Biochemist: What surface of the target does the binder cover?

Structural biologist: A mostly helical stretch of the chromosome partition protein Smc, from Omnitrophica bacterium RBG_13_46_9. The structures and binding effects here all come from a model, with nothing measured in an assay.

Biochemist: The target sequence is: MDIRLKYSFLIITLIAFLAGCGRVSENTVNEIIKADPSFEKYLGTKRRINDKILSLKDDFNKEKDSIKQRIYALKEDLKTKKSNLNTQASLLRQEMTPQINALRTQLEEKMSEYKLKTAGLKDSLSKLKNIQKLLSKKSDLSLSGDEVSLWNKRVSNLEKDINSFREELDKLQARIRLIKTEIKILNQ

The starting minibinder, 63 residues long, is: DTEELRRREEREQREEAVEVVLTAIEAVSELKRRARENGDEEAERIAKALAALIYSLAIWLLD

Backbone model:
């Protein structure tokens, strides 16, 4: 069996390789079966194995797609549950609204009282300043001891009023700070 | 706020009125001093009466 037959077989093999994996011509397969009849049995076995591998790949792809659909459904359910949590949390936070509004009303009342007491303090300080200016001239005009005593009593009463306003303002300021802090904590 | 502005304006008006009273007291004090130096007993008596009126006015302005 000479070199021409080996050369022809080699060329046919190279052409099949260049034509791409698994595109062996039907004529080439038929020629091989003619040369070696037992090859037909082995080729049949290979075809059954390839068909089974393709079936296993198809079964895997179907299972993969089913798993992907279940993942998607679980993600949508989680999204819904998260939305429901946010809604329920919002409704629970709104239950504090009456208490927060009660504190805001108390804050407004205390701030208004603070403004009134501040104005009263300023009025008393202004009156005290005016009386002290007038009393600085008492010796120039020879006021009686009784007149000086009366004016000194007015000064003493104003000083008591001023001290009372300052004490009340300090208590109001502390109360206002407390209420503001309470509102801040409840809004957290 | 409108009440605070009104109170502030009232305080300022009282302070201005007190400054006018203090100017009047200074003038009467000078008049009394000059009357005493000159031995004018009637002028000194008039200055005392005028001072009493000024302090009565000051009481009214501060109430």
């Amino acid at each position: 069996m000479d070199i021409r037959l080996k050369y022809s077989f080699l060329i046919i093999t190279l052409i099949a390789f260049l034509a791409g994996c698994g595109r062996v011509s039907e004529n080439t397969v038929n020629e091989i079966i003619k040369a070696d009849p037992s090859f037909e049995k082995y080729l049949g076995t290979k075809r059954r194995i390839n068909d089974k591998i393709l079936s296993l790949k198809d079964d895997f792809n179907k299972e993969k797609d089913s798993i992907k659909q279940r993942i998607y459904a679980l993600k949508e359910d989680l999204k819904t549950k998260k939305s429901n949590l946010n809604t329920q949390a919002s409704l629970l936070r709104q239950e504090m609204t009456p208490q927060i509004n009660a504190l805001r009303t108390q804050l407004e009342e205390k701030m208004s009282e603070y403004k009134l007491k501040t104005a009263g303090l300023k009025d008393s300080l202004s009156k005290l300043k005016n009386i002290q200016k007038l009393l600085s001239k008492k010796s120039d005009l020879s006021l009686s001891g009784d007149e000086v005593s009366l004016w000194n009593k007015r000064v003493s009463n104003l000083e008591k009023d001023i001290n009372s306003f300052r004490e009340e303002l300090d208590k109001l300021q502390a109360r206002i700070r407390l209420i503001k802090t309470e509102i801040k904590i409840l809004n957290q | 706020d409108t009440e605070e502005l009104r109170r502030r304006e009232e305080r300022e008006q009282r302070e201005e009125a007190v400054e006018v009273v203090l100017t009047a007291i200074e003038a009467v004090s000078e008049l009394k001093r000059r009357a005493r130096e000159n031995g004018d007993e009637e002028a000194e008596r008039i200055a005392k009466a005028l001072a009493a009126l000024i302090y009565s006015l000051a009481i009214w302005l501060l109430d």

The first step is Y55L, in the binder's second helix. What happens?

Structural biologist: It is a poorer predicted binder. Leucine gives up the aromatic ring and hydroxyl, but neither version docks reliably, so contacts cannot explain the result. The starting design remains the baseline, our best so far.

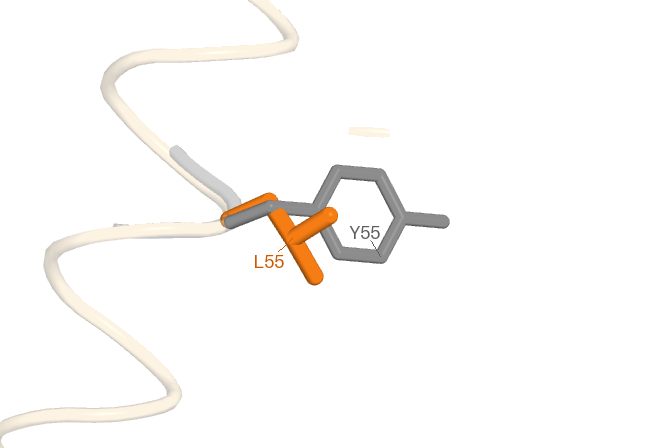
Y55L, with the old binder overlaid on the new pose and no target residue near enough to draw; close-ups show old side chains gray, new ones orange and target residues blue. Dashes in these pictures mark polar contacts in a single prediction; the text follows the consensus of the predictions, so the two can differ.

Biochemist: What about E15D, E19I and V28A, in the first helix?

Structural biologist: Computed binding goes down. One acid shortens, another becomes hydrophobic and a valine shrinks, with still no dependable pose to interpret.

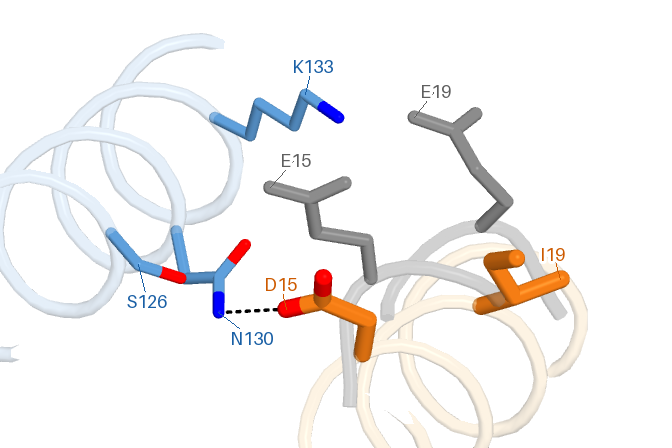
E15D and E19I near target Ser126, Asn130 and Lys133.

Biochemist: And R7Q with K32G, in the same helix?

Structural biologist: The pair is expected to reduce affinity. Two positive charges go, and glycine tends to loosen helices, but the placement stays too uncertain to assign a cause.

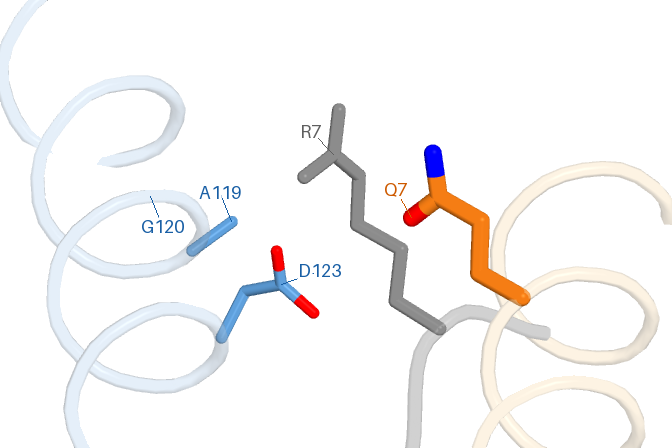
R7Q near target Ala119, Gly120 and Asp123.

Biochemist: Next come A51L in the second helix and D63Q at the tail.

Structural biologist: Computed binding goes up, and this becomes the baseline. The binder now has a credible pose, with Leu51 grazing target Asp140 and Leu141, and Gln63 brushing target Arg154. The longer hydrophobic side chain may help seat the helix, though these contacts are light and neither edit is tested alone.

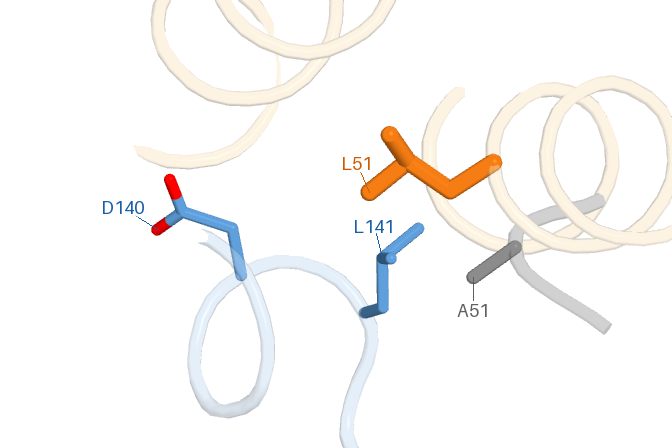
A51L beside target Asp140 and Leu141.

Biochemist: How do V18A, I25P and E26F fare, along the first helix?

Structural biologist: They make a much poorer predicted binder, with no settled pose. In the baseline, Val18 rests on target Asn130, Ile25 on Lys137 and Leu141, and Glu26 forms a salt bridge with Lys137. The edits remove bulk and charge and put proline inside a helix; any of these could hurt.

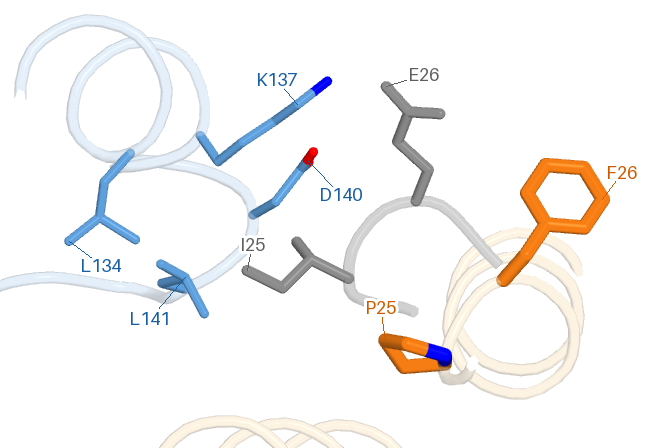
I25P and E26F overlaid on the earlier pose, near target Leu134, Lys137, Asp140 and Leu141.

Biochemist: Then S29G in the first helix, with L62E in the second?

Structural biologist: Computed binding goes down, and the docking becomes uncertain. Glycine cannot offer Ser29's side-chain hydrogen bond to target Asp140. Leu62 nestles against target Asn130, Leu134 and Trp151, a largely nonpolar spot that probably suits glutamate poorly.

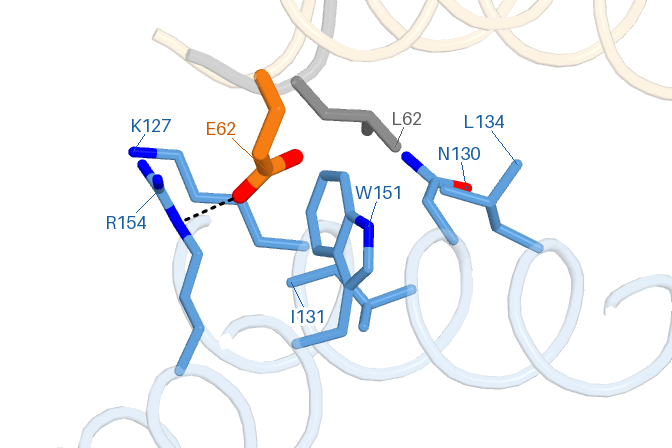
L62E near target Asn130, Ile131, Leu134, Trp151 and Arg154.

Biochemist: What do R7Y, R11G and I25F do to the first helix's binding?

Structural biologist: They are expected to reduce affinity sharply, and no clear pose survives. Binder Arg7 only skims the target, but Arg11 forms a salt bridge with target Asp123, which glycine cannot make. A ring replacing Ile25 might also fit badly against target Lys137 and Leu141.

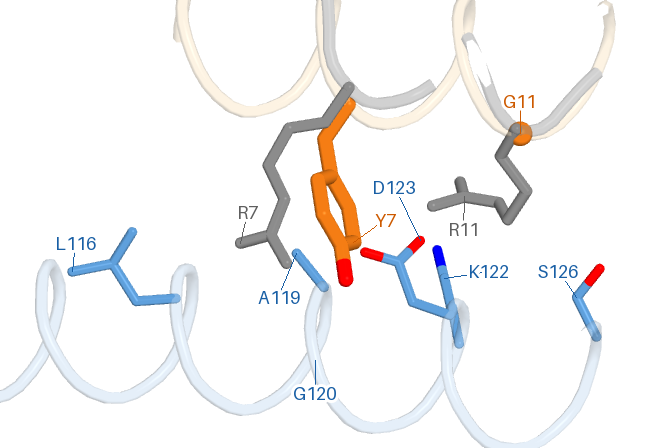
R11G and R7Y overlaid on the earlier pose, near target Ala119, Lys122, Asp123 and Ser126.

Biochemist: And E15F with L62K, one in each helix?

Structural biologist: Computed binding goes down steeply, leaving the placement unresolved. Phenylalanine cannot reproduce Glu15's hydrogen bond to target Ser126, and lysine brings a charge to Leu62's greasy site, close to target Arg154.

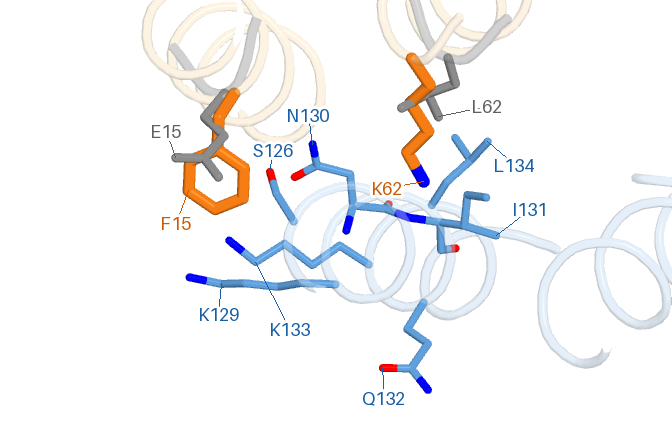
L62K and E15F overlaid on the earlier pose, near target Ser126, Asn130, Ile131 and Leu134.

Biochemist: Suppose E15Y is paired with Y55A.

Structural biologist: That is a far poorer predicted binder, again without a reliable pose. Besides changing the partner of target Ser126, it strips away Tyr55, which lies against target Leu141 and Leu143 and hydrogen-bonds to Trp151. Alanine is probably too small to cover that patch.

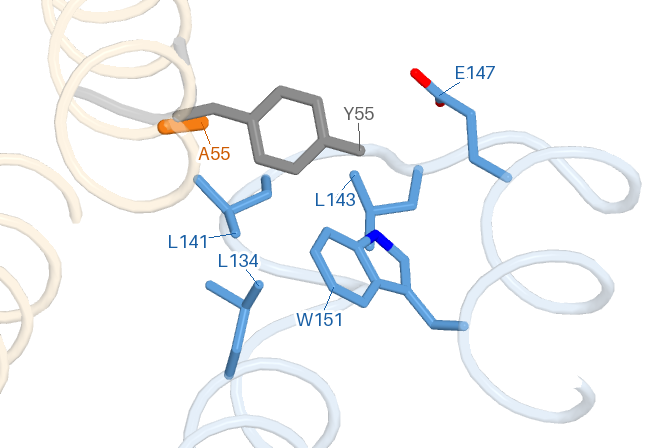
Y55A overlaid on the earlier pose, near target Leu141, Leu143, Glu147 and Trp151.

Biochemist: What about L22F alone, midway along the first helix?

Structural biologist: It is expected to enhance affinity greatly, and becomes the baseline. Leucine leans only on target Lys133, whereas phenylalanine reaches Asn130 and Leu134 as well. Binder Tyr55 also gains contact with target Glu147. The broader ring seems to fill the space better, outweighing the loss of the binder's Arg11 and Glu15 contacts with Ser126 and its Glu19 salt bridge with Lys133.

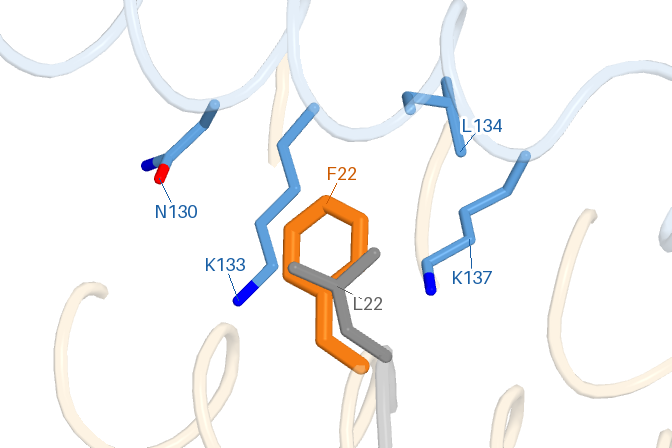
L22F among target Asn130, Lys133, Leu134 and Lys137.

Biochemist: Now E15P and E26R in the first helix, plus L62D.

Structural biologist: Computed binding goes down a long way, and the pose is no longer trustworthy. Glu15 has little contact to lose, but proline can distort its helix. Arginine replaces Glu26's attraction to target Lys137 with a like charge, and aspartate is a poor match for Leu62's neighbours, target Ile131, Leu134 and Trp151. Their shares cannot be separated.

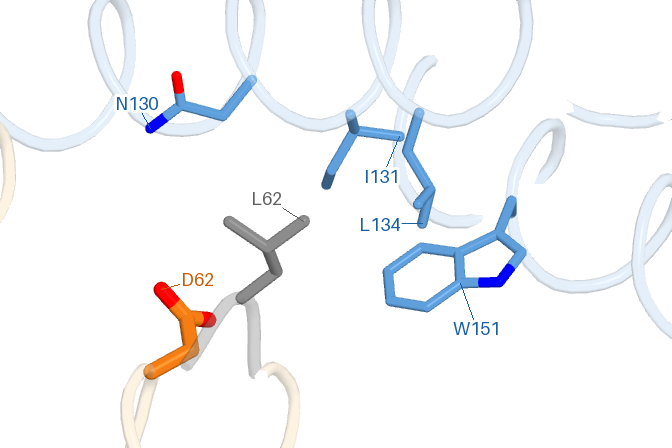
L62D overlaid on the earlier pose, near target Asn130, Ile131, Leu134 and Trp151.

Biochemist: And S29L by itself?

Structural biologist: The result is a poorer predicted binder. Leucine touches target Asp140 just as serine does, but binder Ile25 and Tyr55 both lose contact with target Leu141. The extra bulk may prop the binder away from that patch.

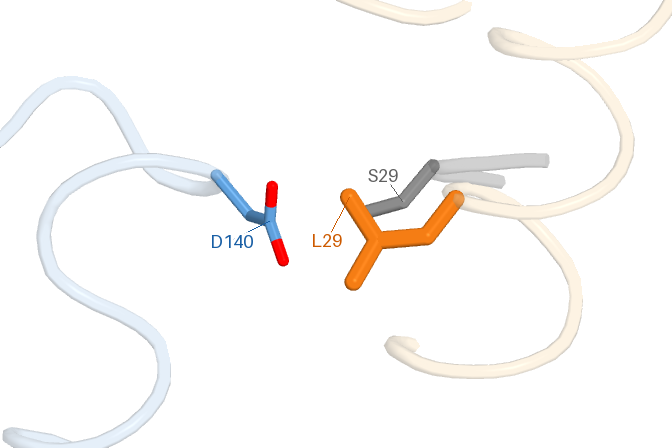
S29L beside target Asp140.

Biochemist: How about E26V with Q63E?

Structural biologist: Together they are expected to reduce affinity markedly, and the docking turns doubtful. Valine cannot keep Glu26's salt bridge to target Lys137. Gln63 only brushes target Lys127 and Arg154, where an acid might seem welcome, so the lost bridge is a plausible but unproven cause.

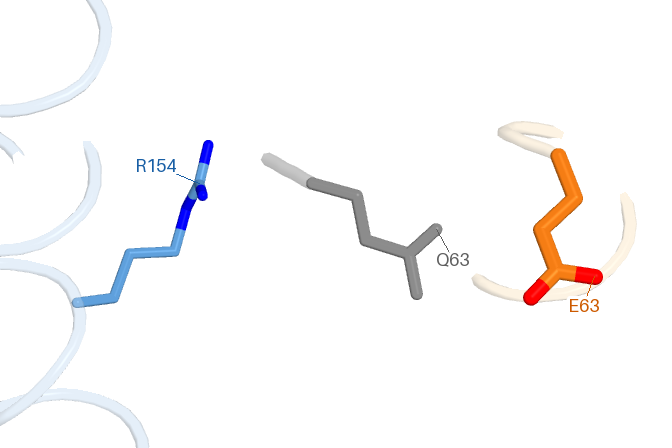
Q63E overlaid on the earlier pose, near target Arg154.

Biochemist: Next are L5T and R7I in the first helix, with I59D in the second.

Structural biologist: This is a better predicted binder, and all three edits enter the baseline. Position 5 makes no lasting target contact either way. Ile7 settles on target Ala119, where arginine had no steady hold. Ile59 only grazed target Trp151, while Asp59 lies against it and forms a salt bridge with Arg154.

Binder Glu3 also gains target Leu116, and Arg11 gains packing with Lys122 and Asp123, although Leu62 loses Leu134 and its backbone hydrogen bond to Arg154. Both the hydrophobic contact and the charge pair could contribute.

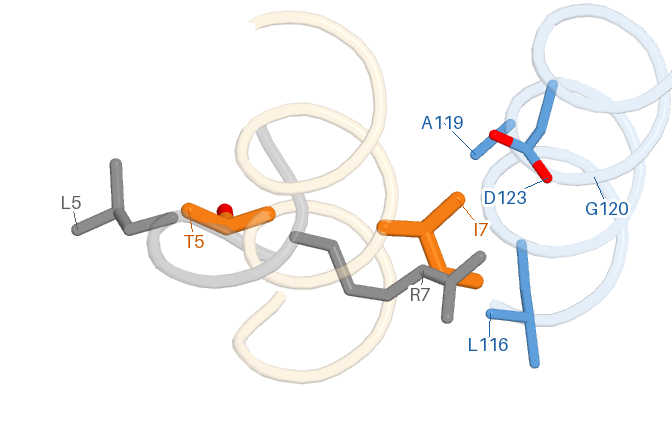
R7I and L5T near target Leu116, Ala119, Gly120 and Asp123.

Biochemist: What follows from E3D and I7A, near the binder's start, with Y55K?

Structural biologist: Computed binding goes down substantially. The shorter Asp3 and Ala7 let go of target Leu116 and Ala119. Lys55 gains a salt bridge with target Glu147 but loses tyrosine's contacts with Leu141 and Trp151. One charge pair apparently cannot repay so much lost packing.

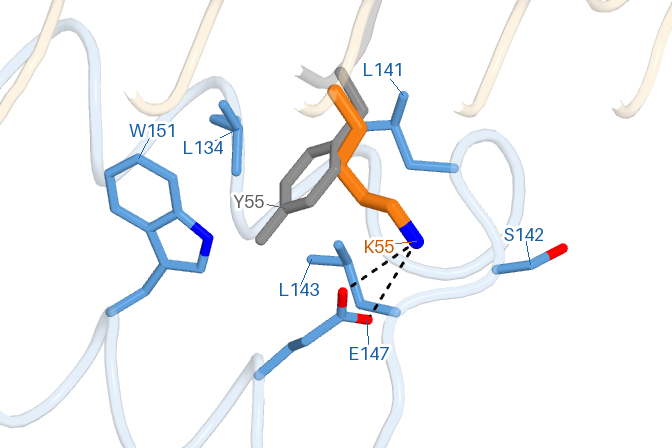
Y55K near target Leu141, Leu143, Glu147 and Trp151.

Biochemist: And F22W with Y55I?

Structural biologist: That gives a much poorer predicted binder. Trp22 keeps the ring's neighbours and hydrogen-bonds to target Asn130, but Ile55 retains only Leu141 and Leu143, losing Glu147 and Trp151. Binder Ile25 and Ser29 also slip off target Leu141 and Asp140. Tryptophan may be too large, isoleucine too short, or both.

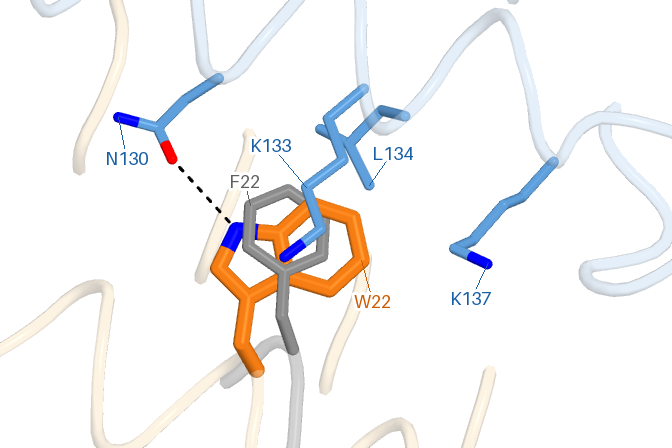
F22W among target Asn130, Lys133, Leu134 and Lys137.

Biochemist: Which design comes out best overall?

Structural biologist: The one carrying L5T, R7I, L22F, A51L, I59D and D63Q. It is a far better predicted binder than the start, with a confidently modelled interface.

Its sequence is: DTEETRIREEREQREEAVEVVFTAIEAVSELKRRARENGDEEAERIAKALLALIYSLADWLLQ

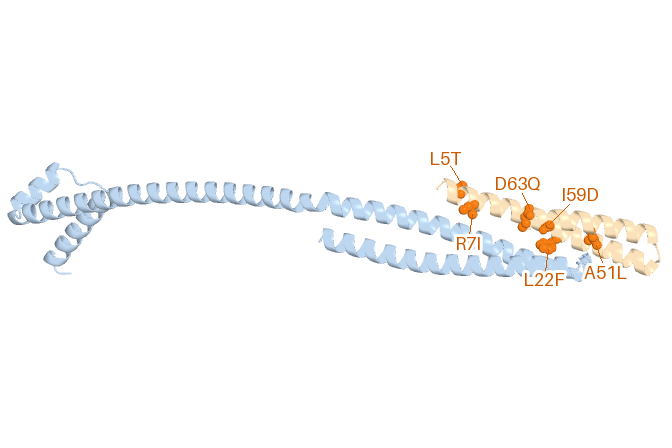
The final complex, with the target pale blue, the binder pale orange and side chains that differ from the start as orange spheres.

Biochemist: So what does this target want from a binder?

Structural biologist: The predictions favor a hydrophobic centre with matched charges around it. The clearest case is phenylalanine at binder position 22, spanning target Asn130, Lys133, Leu134 and Lys137. Binder Ile25, Leu51 and Tyr55 gather around target Leu141, with the tyrosine also hydrogen-bonding to Trp151, and Leu62 covers Ile131 and Trp151.

Around these, the favored design has binder Ile7 on target Ala119, Arg11 and Arg14 beside Asp123, Glu15 bonded to Ser126, Asp59 paired with Arg154, and a small serine at 29 against Asp140.

The predictions argue against leucine at binder position 29 and against replacing Tyr55. With less certainty, since those edits come in groups, they also discourage a charge at 62, removing the acid at 26, and proline or glycine within the helices.